# Designing a minibinder against a nucleotidyltransferase domain

A methionine lies on a beta strand in this site, offering a flexible, nonpolar side chain amid charged and aromatic neighbours. It belongs to our target, a polymerase beta nucleotidyltransferase domain-containing protein from Alphaproteobacteria.

Target sequence: MTVWLRAAMAGATANLQTAFLFGSAIDPKAVARDIDIVLVTKEGAGEKGWHAIRDWRDRLAVDFEERFHMPLSAMVVTPSEWAEIDGVVVREREVLI

Starting minibinder, 88 residues: QGSISVKYKDGKIEVRNVSKNQKLSVTLDKETGKAKLSFQGKFVASSEIKDPEKFEKDVEELLEKLEKGEISIFQAFTEIKDLIHDNN

Predicted structure:
């Protein structure tokens, strides 16, 4: 699962700064029913870069669900938006890239 | 799954997943068109919505999916954030 996700991130590196896995998928006490990801765009990617990552994310979610039979929820954020939610909305996490 | 509670009042929508202590709040001021999105009490995004009636309808459709268990509260949060981003 995470190996597949990390490999998929290689297709988005032009506009993607970092990506985090969080939520039930990283909780050893939980049975994950879906996969939660945050995708942080590169500084300066602008609207074009944000839309490119969003479109890529939408295809990834379809491909993920077809392969693993689980929904993937992936939020695309700019670095300034990430600064607002880091440590508040997303606390414990695993780095994908 | 968890217990989802959705409350609608005077342009404010509050969604709670009580079993996971999660709260999503969306407000829309129909006079100004200003929408606000919060998650876990944290203000995340706002924009002046060009078509408030369409925004309200799109949000309601997402909340129906959430109540049916077709999407998670984080997926609903994600999609509403995308709507706010695209409407500025």
């Amino acid at each position: 699962m995470t190996v597949w996700l990390r490999a998929a991130m290689a297709g988005a590196t032009a506009n993607l700064q970092t990506a985090f896995l969080f939520g039930s998928a990283i909780d050893p006490k939980a049975v994950a029913r879906d996969i939660d990801i945050v995708l942080v765009t590169k500084e300066g990617a602008g609207e074009k870069g944000w839309h490119a990552i969003r479109d890529w994310r939408d295809r990834l979610a379809v491909d993920f669900e077809e392969r693993f039979h689980m929904p993937l929820s992936a939020m695309v954020v700019t670095p300034s938006e990430w600064a607002e939610i880091d440590g508040v909305v997303v606390r414990e996490r695993e780095v994908l890239i | 799954q968890g217990s989802i509670s959705v409350k609608y009042k005077d342009g404010k929508i509050e969604v709670r997943n009580v079993s996971k202590n999660q709260k999503l709040s969306v407000t829309l001021d129909k006079e100004t068109g200003k929408a606000k999105l919060s998650f876990q009490g944290k203000f995340v995004a706002s924009s002046e919505i060009k078509d408030p009636e369409k925004f309200e309808k799109d949000v309601e459709e997402l909340l129906e999916k959430l109540e049916k268990g077709e999407i998670s509260i984080f997926q609903a949060f994600t999609e509403i954030k995308d709507l706010i981003h695209d409407n500025n």

That methionine is the target's M75. The binder's second helix lies across it and continues toward the target's helical residues W50, H51, R54 and R57, while the binder's fourth and fifth strands meet the target's E84, I85 and V89.

Every structure and verdict here comes from computation, and no affinity has been measured. Each variant makes replacements in the incumbent, the best binder so far, and is judged against it.

## The second helix and neighbouring strands

What happens with F74I/D86Y, at opposite ends of the binder's second helix?

Result: The pair is predicted to be strongly deleterious, and no reliable complex emerges. In the incumbent, F74 rests against the target's F22, D36, S73 and M75, while D86 hydrogen-bonds to the target's H51 and forms a salt bridge with its R54. Isoleucine removes a ring and tyrosine a charge; either could be responsible.

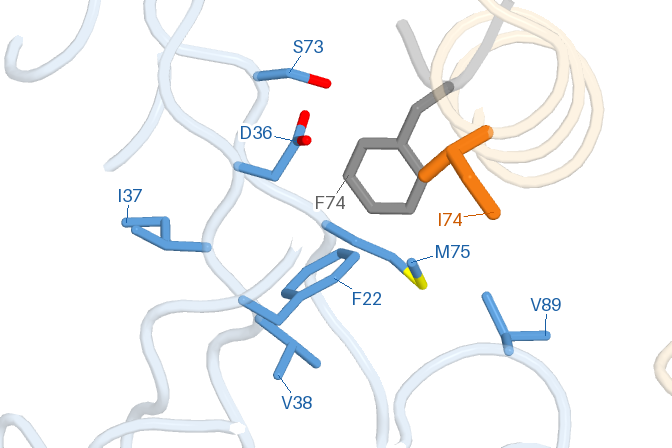
F74I beside the target's F22, D36, S73 and M75, with the old side chain gray, the new one orange and target residues blue. Each close-up shows one of several predicted models, with close polar atoms joined by dashes; the discussion ignores those that don't recur across predictions.

What about Q1H/F43W, at the binder's amino terminus and in its fifth strand?

Result: The predicted effect is neutral, so the starting design stays. Neither residue at position 1 keeps hold of the target, and tryptophan at 43 only grazes the target's E84, as phenylalanine does. A larger ring apparently has little to reach here.

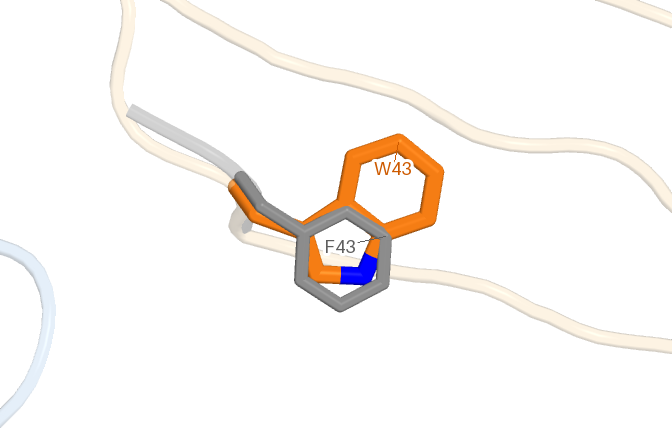
F43W, with no target residue near enough to draw.

How does the binder respond to F43V/K81I, in the fifth strand and second helix?

Result: This variant is predicted to be beneficial and becomes the incumbent. V43 remains peripheral. The binder's K81 lay against the target's M75, hydrogen-bonded to the backbone of V76 and formed a salt bridge with E81; isoleucine keeps only the M75 contact.

Elsewhere, the binder's Q40 gains the target's V88, its A45 and H85 gain the target's E81, and its K42 slips off the target's E84. A nonpolar neighbour may suit the methionine and let the interface settle differently, although neither replacement is tested alone.

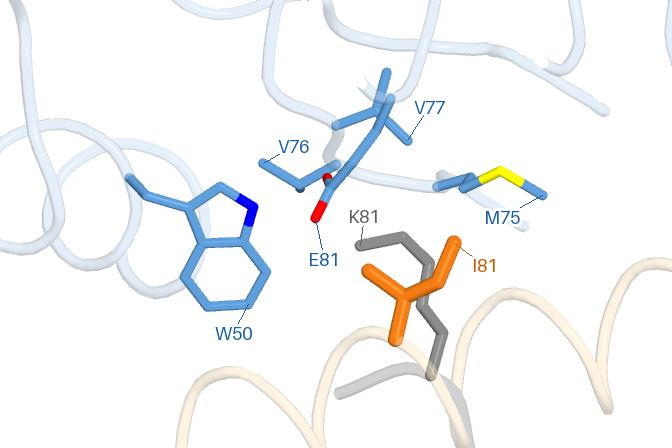
K81I with the target's M75, V76 and E81.

What follows from F39I/F74K, in the fourth strand and second helix?

Result: The combination is predicted to be neutral and is not kept. Where F39 covers the target's V88 and V89, isoleucine reaches only V89. Lysine at 74 gives up the ring's broad packing but forms a salt bridge with the target's D36, which may compensate.

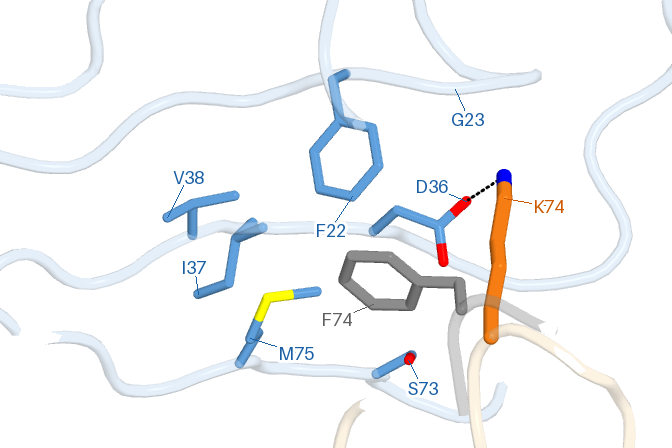
F74K among the target's F22, D36, V38 and M75.

Does V43I/F77W, in the fifth strand and second helix, change the picture?

Result: A neutral prediction leaves the incumbent in place. Position 43 still just brushes the target's E84. Tryptophan at 77 retains phenylalanine's contacts with the target's M75 and V89 and adds I85. The patch seems to have room for a larger ring, but extra contact need not improve a design.

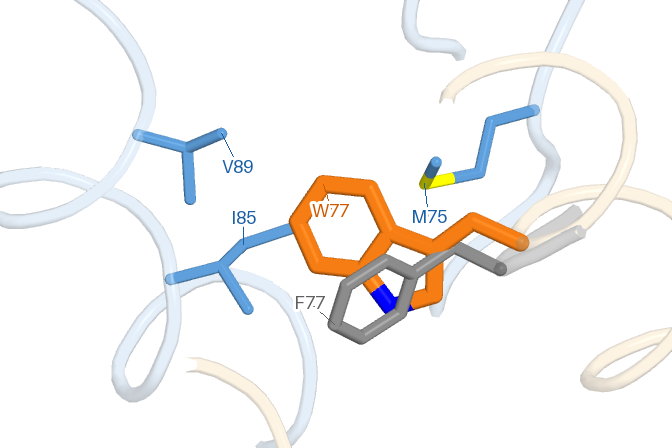
F77W against the target's M75, I85 and V89.

## The end of the helix and the strand contacts

How does D82P/D86E fare, late in the binder's second helix?

Result: It is predicted to be severely deleterious, with no dependable binding arrangement. The incumbent's D82 lies against the target's W50 and pairs with R57, while its D86 engages the target's H51 and R54. Proline removes a charge and a backbone hydrogen-bond donor, so it may disrupt the helix. Glutamate keeps its charge but is longer, and its own effect is unknown.

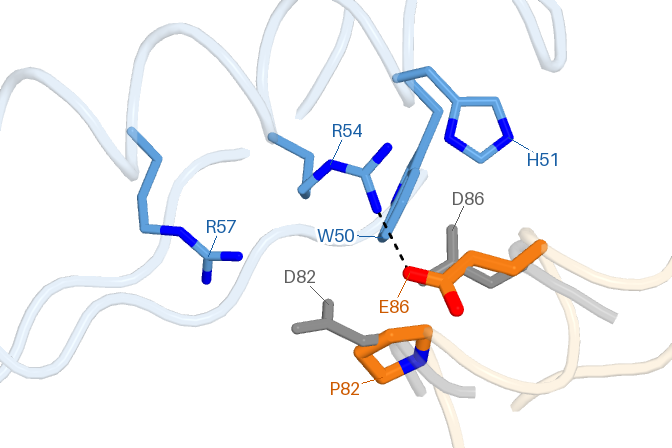
D82P/D86E facing the target's W50, H51, R54 and R57.

And V43A/N88S, in the fifth strand and at the carboxyl terminus?

Result: These replacements are predicted to be neutral and are set aside. Alanine skims the target's E84 just as valine does. Serine loses N88's hydrogen bond to the target's E47, while the binder's F74 picks up the target's V89. The terminal hydrogen bond looks dispensable.

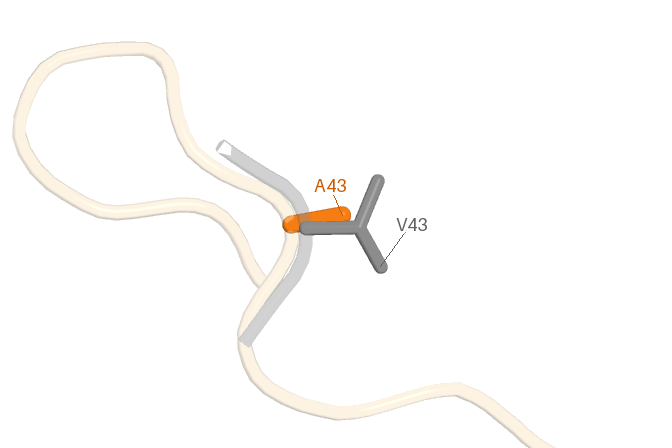
V43A, with no target residue within drawing range.

What comes of F39G/H85M, in the fourth strand and second helix?

Result: The prediction is strongly deleterious, and the binder cannot be placed reliably. Glycine removes the side chain covering the target's V88 and V89 and may loosen the strand. Methionine cannot reproduce H85's hydrogen bonds to the target's E47 and E81, and it replaces a ring that sits against the target's W50. The two losses cannot be separated.

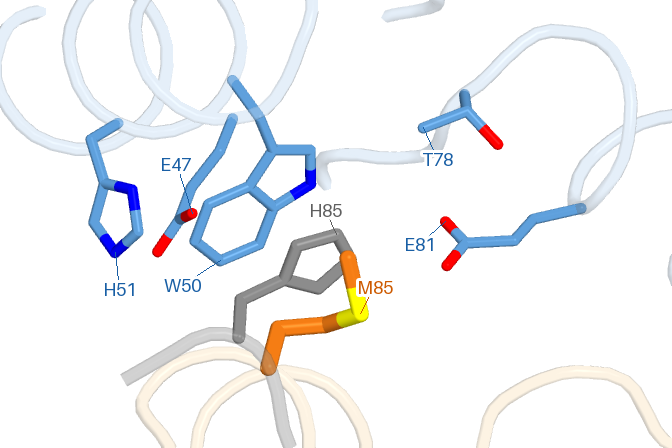
H85M near the target's E47, W50 and E81.

Where does F74L/D82M, both in the second helix, leave us?

Result: This pair is predicted to be deleterious. Leucine loses the ring's packing around the target's F22 and M75, and only grazes V89. Methionine at 82 touches the target's W50 and R57 but cannot form the salt bridge, and the binder's H85 stops packing against the target's E47. Unlike lysine at 74, neither newcomer offers a polar interaction in exchange, which may explain the cost.

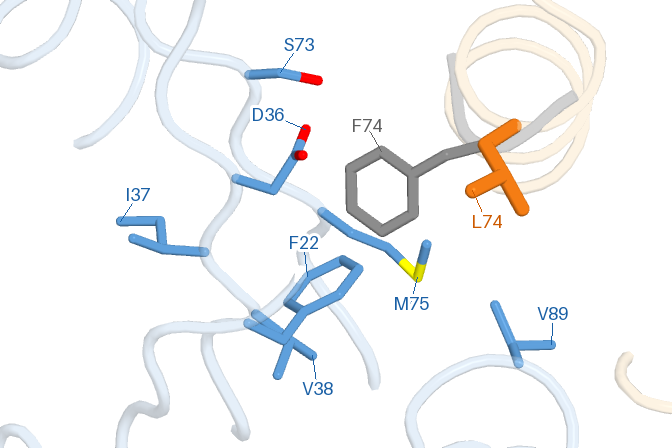
F74L beside the target's F22, D36, M75 and V89.

## The fifth strand and the helix face

What does K42P/F77M do, in the fifth strand and second helix?

Result: The variant is predicted to be beneficial, and both replacements carry forward. K42 was only brushing the target's E84 and V88, and proline brushes just E84. Methionine at 77 keeps the target's V89 but loses its M75. A flexible nonpolar side chain may fit comfortably here, but the contacts do not explain the gain.

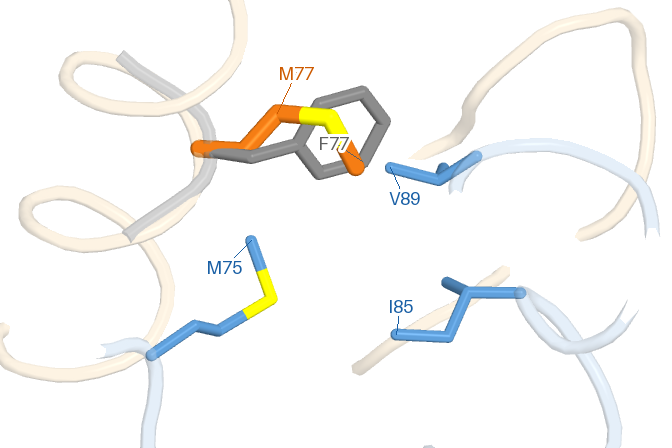
F77M with the target's M75, I85 and V89.

How about A45M/F74H, in the same strand and helix?

Result: The outcome is predicted to be neutral, and the incumbent stands. Methionine at 45 meets the target's E81, as alanine does. Histidine at 74 packs less widely than phenylalanine, but stays against the target's F22 and D36 and hydrogen-bonds to D36.

The binder's S72 and Q75 gain hydrogen bonds to the target's D34 and S73, respectively, while its Q40 and H85 lose packing on the target's V88 and E47. As with lysine, polar interactions seem to offset lost packing.

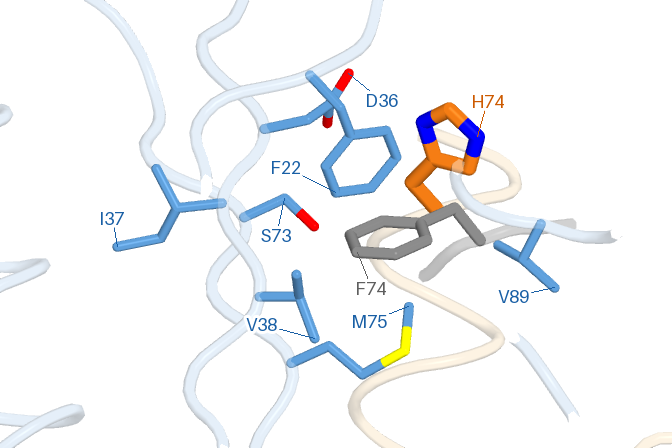
F74H near the target's F22, D36 and S73.

What is the effect of V44L/D86N, in the fifth strand and at the end of the second helix?

Result: A deleterious effect is predicted. Leucine keeps valine's contact with the target's I85 and adds E84, and the binder's M77 gains the target's M75. Asparagine hydrogen-bonds to the target's H51 and R54, but the salt bridge to R54 disappears. Since asparagine is about aspartate's size, lost charge is a plausible cause, though leucine could also fit the strand less well.

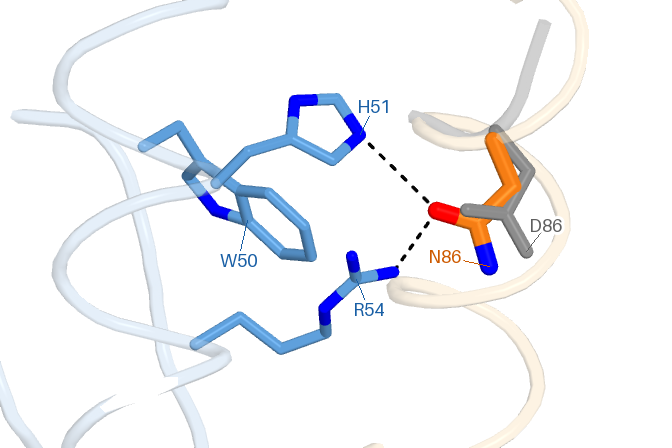
D86N facing the target's W50, H51 and R54.

What happens when the second helix takes Q75K/M77D?

Result: The pair is predicted to be highly deleterious. Lysine loses Q75's light touch on the target's S73. Aspartate at 77 abandons the target's V89 and hardly reaches M75. The binder's F39 and Q40 also leave the target's V88, and its A45 leaves the target's E81. New contacts from the binder's P42 to the target's V88, and from its N88 to the target's E47, do not make up for this. Placing a carboxylate against a nonpolar patch is probably costly.

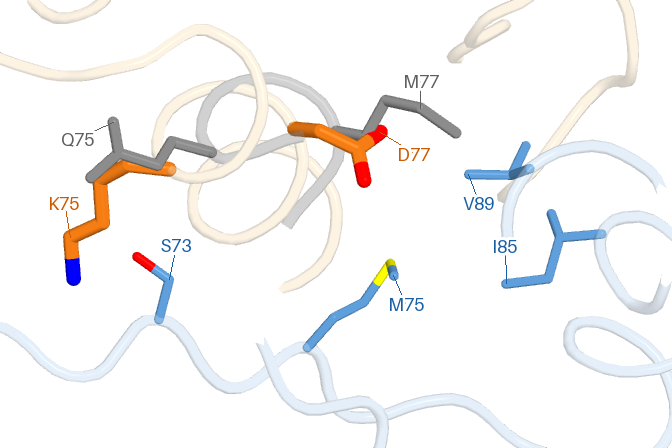
Q75K/M77D with the target's S73, M75, I85 and V89.

And if the variant is F39Y/M77D, pairing the fourth strand with the helix?

Result: This too is predicted to be strongly deleterious, now without a credible complex. Tyrosine adds a hydroxyl to the ring that meets the target's V88 and V89, while aspartate again replaces the methionine beside V89. Two poor variants sharing M77D point toward that charge, without clearing tyrosine.

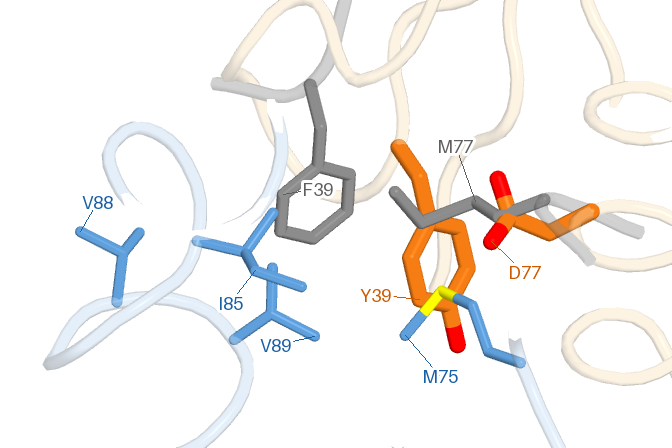
F39Y/M77D near the target's I85, V88 and V89.

## A loop, the fifth strand and the helix

How does K20R/P42R fare, in a binder loop and the fifth strand?

Result: It is predicted to be beneficial and takes over as the incumbent. Position 20 has no lasting target contact with either residue. Where proline only grazed the target's E84, arginine forms a salt bridge with its side chain and a hydrogen bond to its backbone. Arginine's long reach and multiple donors suit that arrangement, making it the likelier contributor, though it is not isolated.

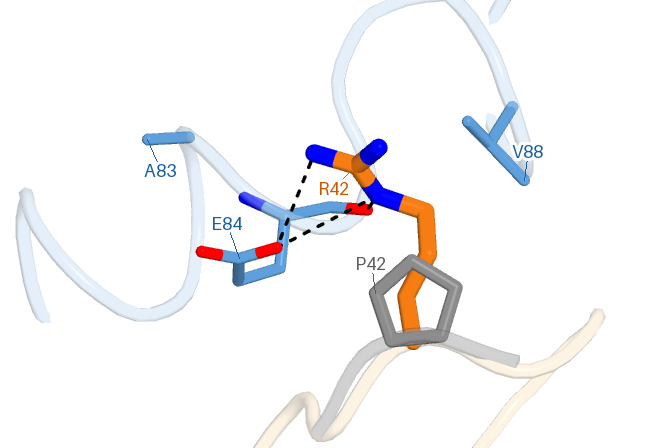
P42R beside the target's A83, E84 and V88.

What about V43I/D82R, in the fifth strand and second helix?

Result: The variant is predicted to be severely deleterious, and no trustworthy complex forms. Position 43 is peripheral, and isoleucine there was part of an earlier neutral variant. Suspicion therefore falls on position 82, where an aspartate touching the target's W50 and paired with R57 becomes a bulky positive residue that would probably repel R57.

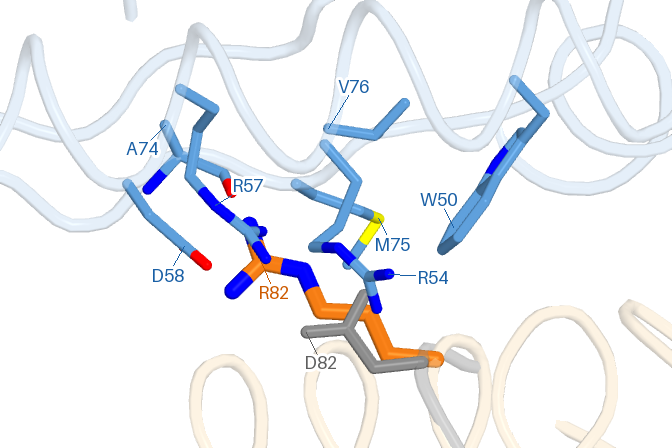
D82R laid onto the earlier design's pose, near the target's W50, R54 and R57.

## What this target wants

The best design carries K20R/K42R/F43V/F77M/K81I relative to the start. It is predicted to be far better, and its modelled interface is confident.

Final sequence: QGSISVKYKDGKIEVRNVSRNQKLSVTLDKETGKAKLSFQGRVVASSEIKDPEKFEKDVEELLEKLEKGEISIFQAMTEIIDLIHDNN

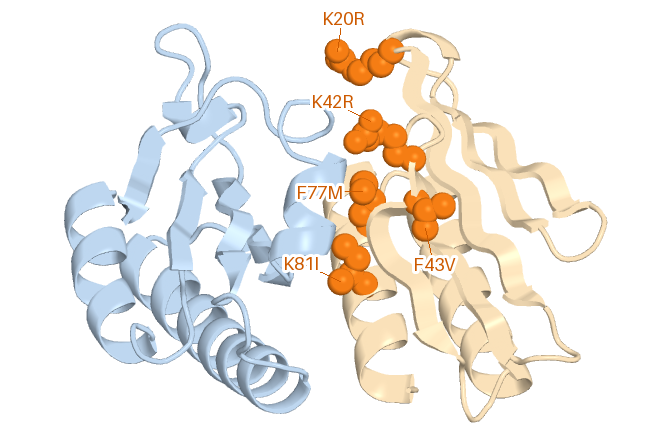
The final complex, with the target pale blue, the binder pale orange and side chains that differ from the start as orange spheres.

Because replacements came in pairs, preferences at individual positions remain inferences. The predictions favor a nonpolar centre, with the binder's I81 and T78 against the target's M75, its M77 and F39 against the target's V89, and its V44 against the target's I85. Aromatic residues are also tolerated at binder position 77. Position 74 favors phenylalanine, or a lysine or histidine able to engage the target's D36.

Around that centre, they favor matched polar partners: the binder's D82 and D86 for the target's R57 and R54, its H85 for the target's E47, W50 and E81, and its R42 for the target's E84. Binder positions 1, 43 and 88 appear permissive.

The predictions argue against aspartate at binder position 77, leucine or isoleucine at 74, and losing F39 and H85 together. They also favor leaving both helix aspartates intact, since every variant that alters D82 or D86 is predicted to be deleterious.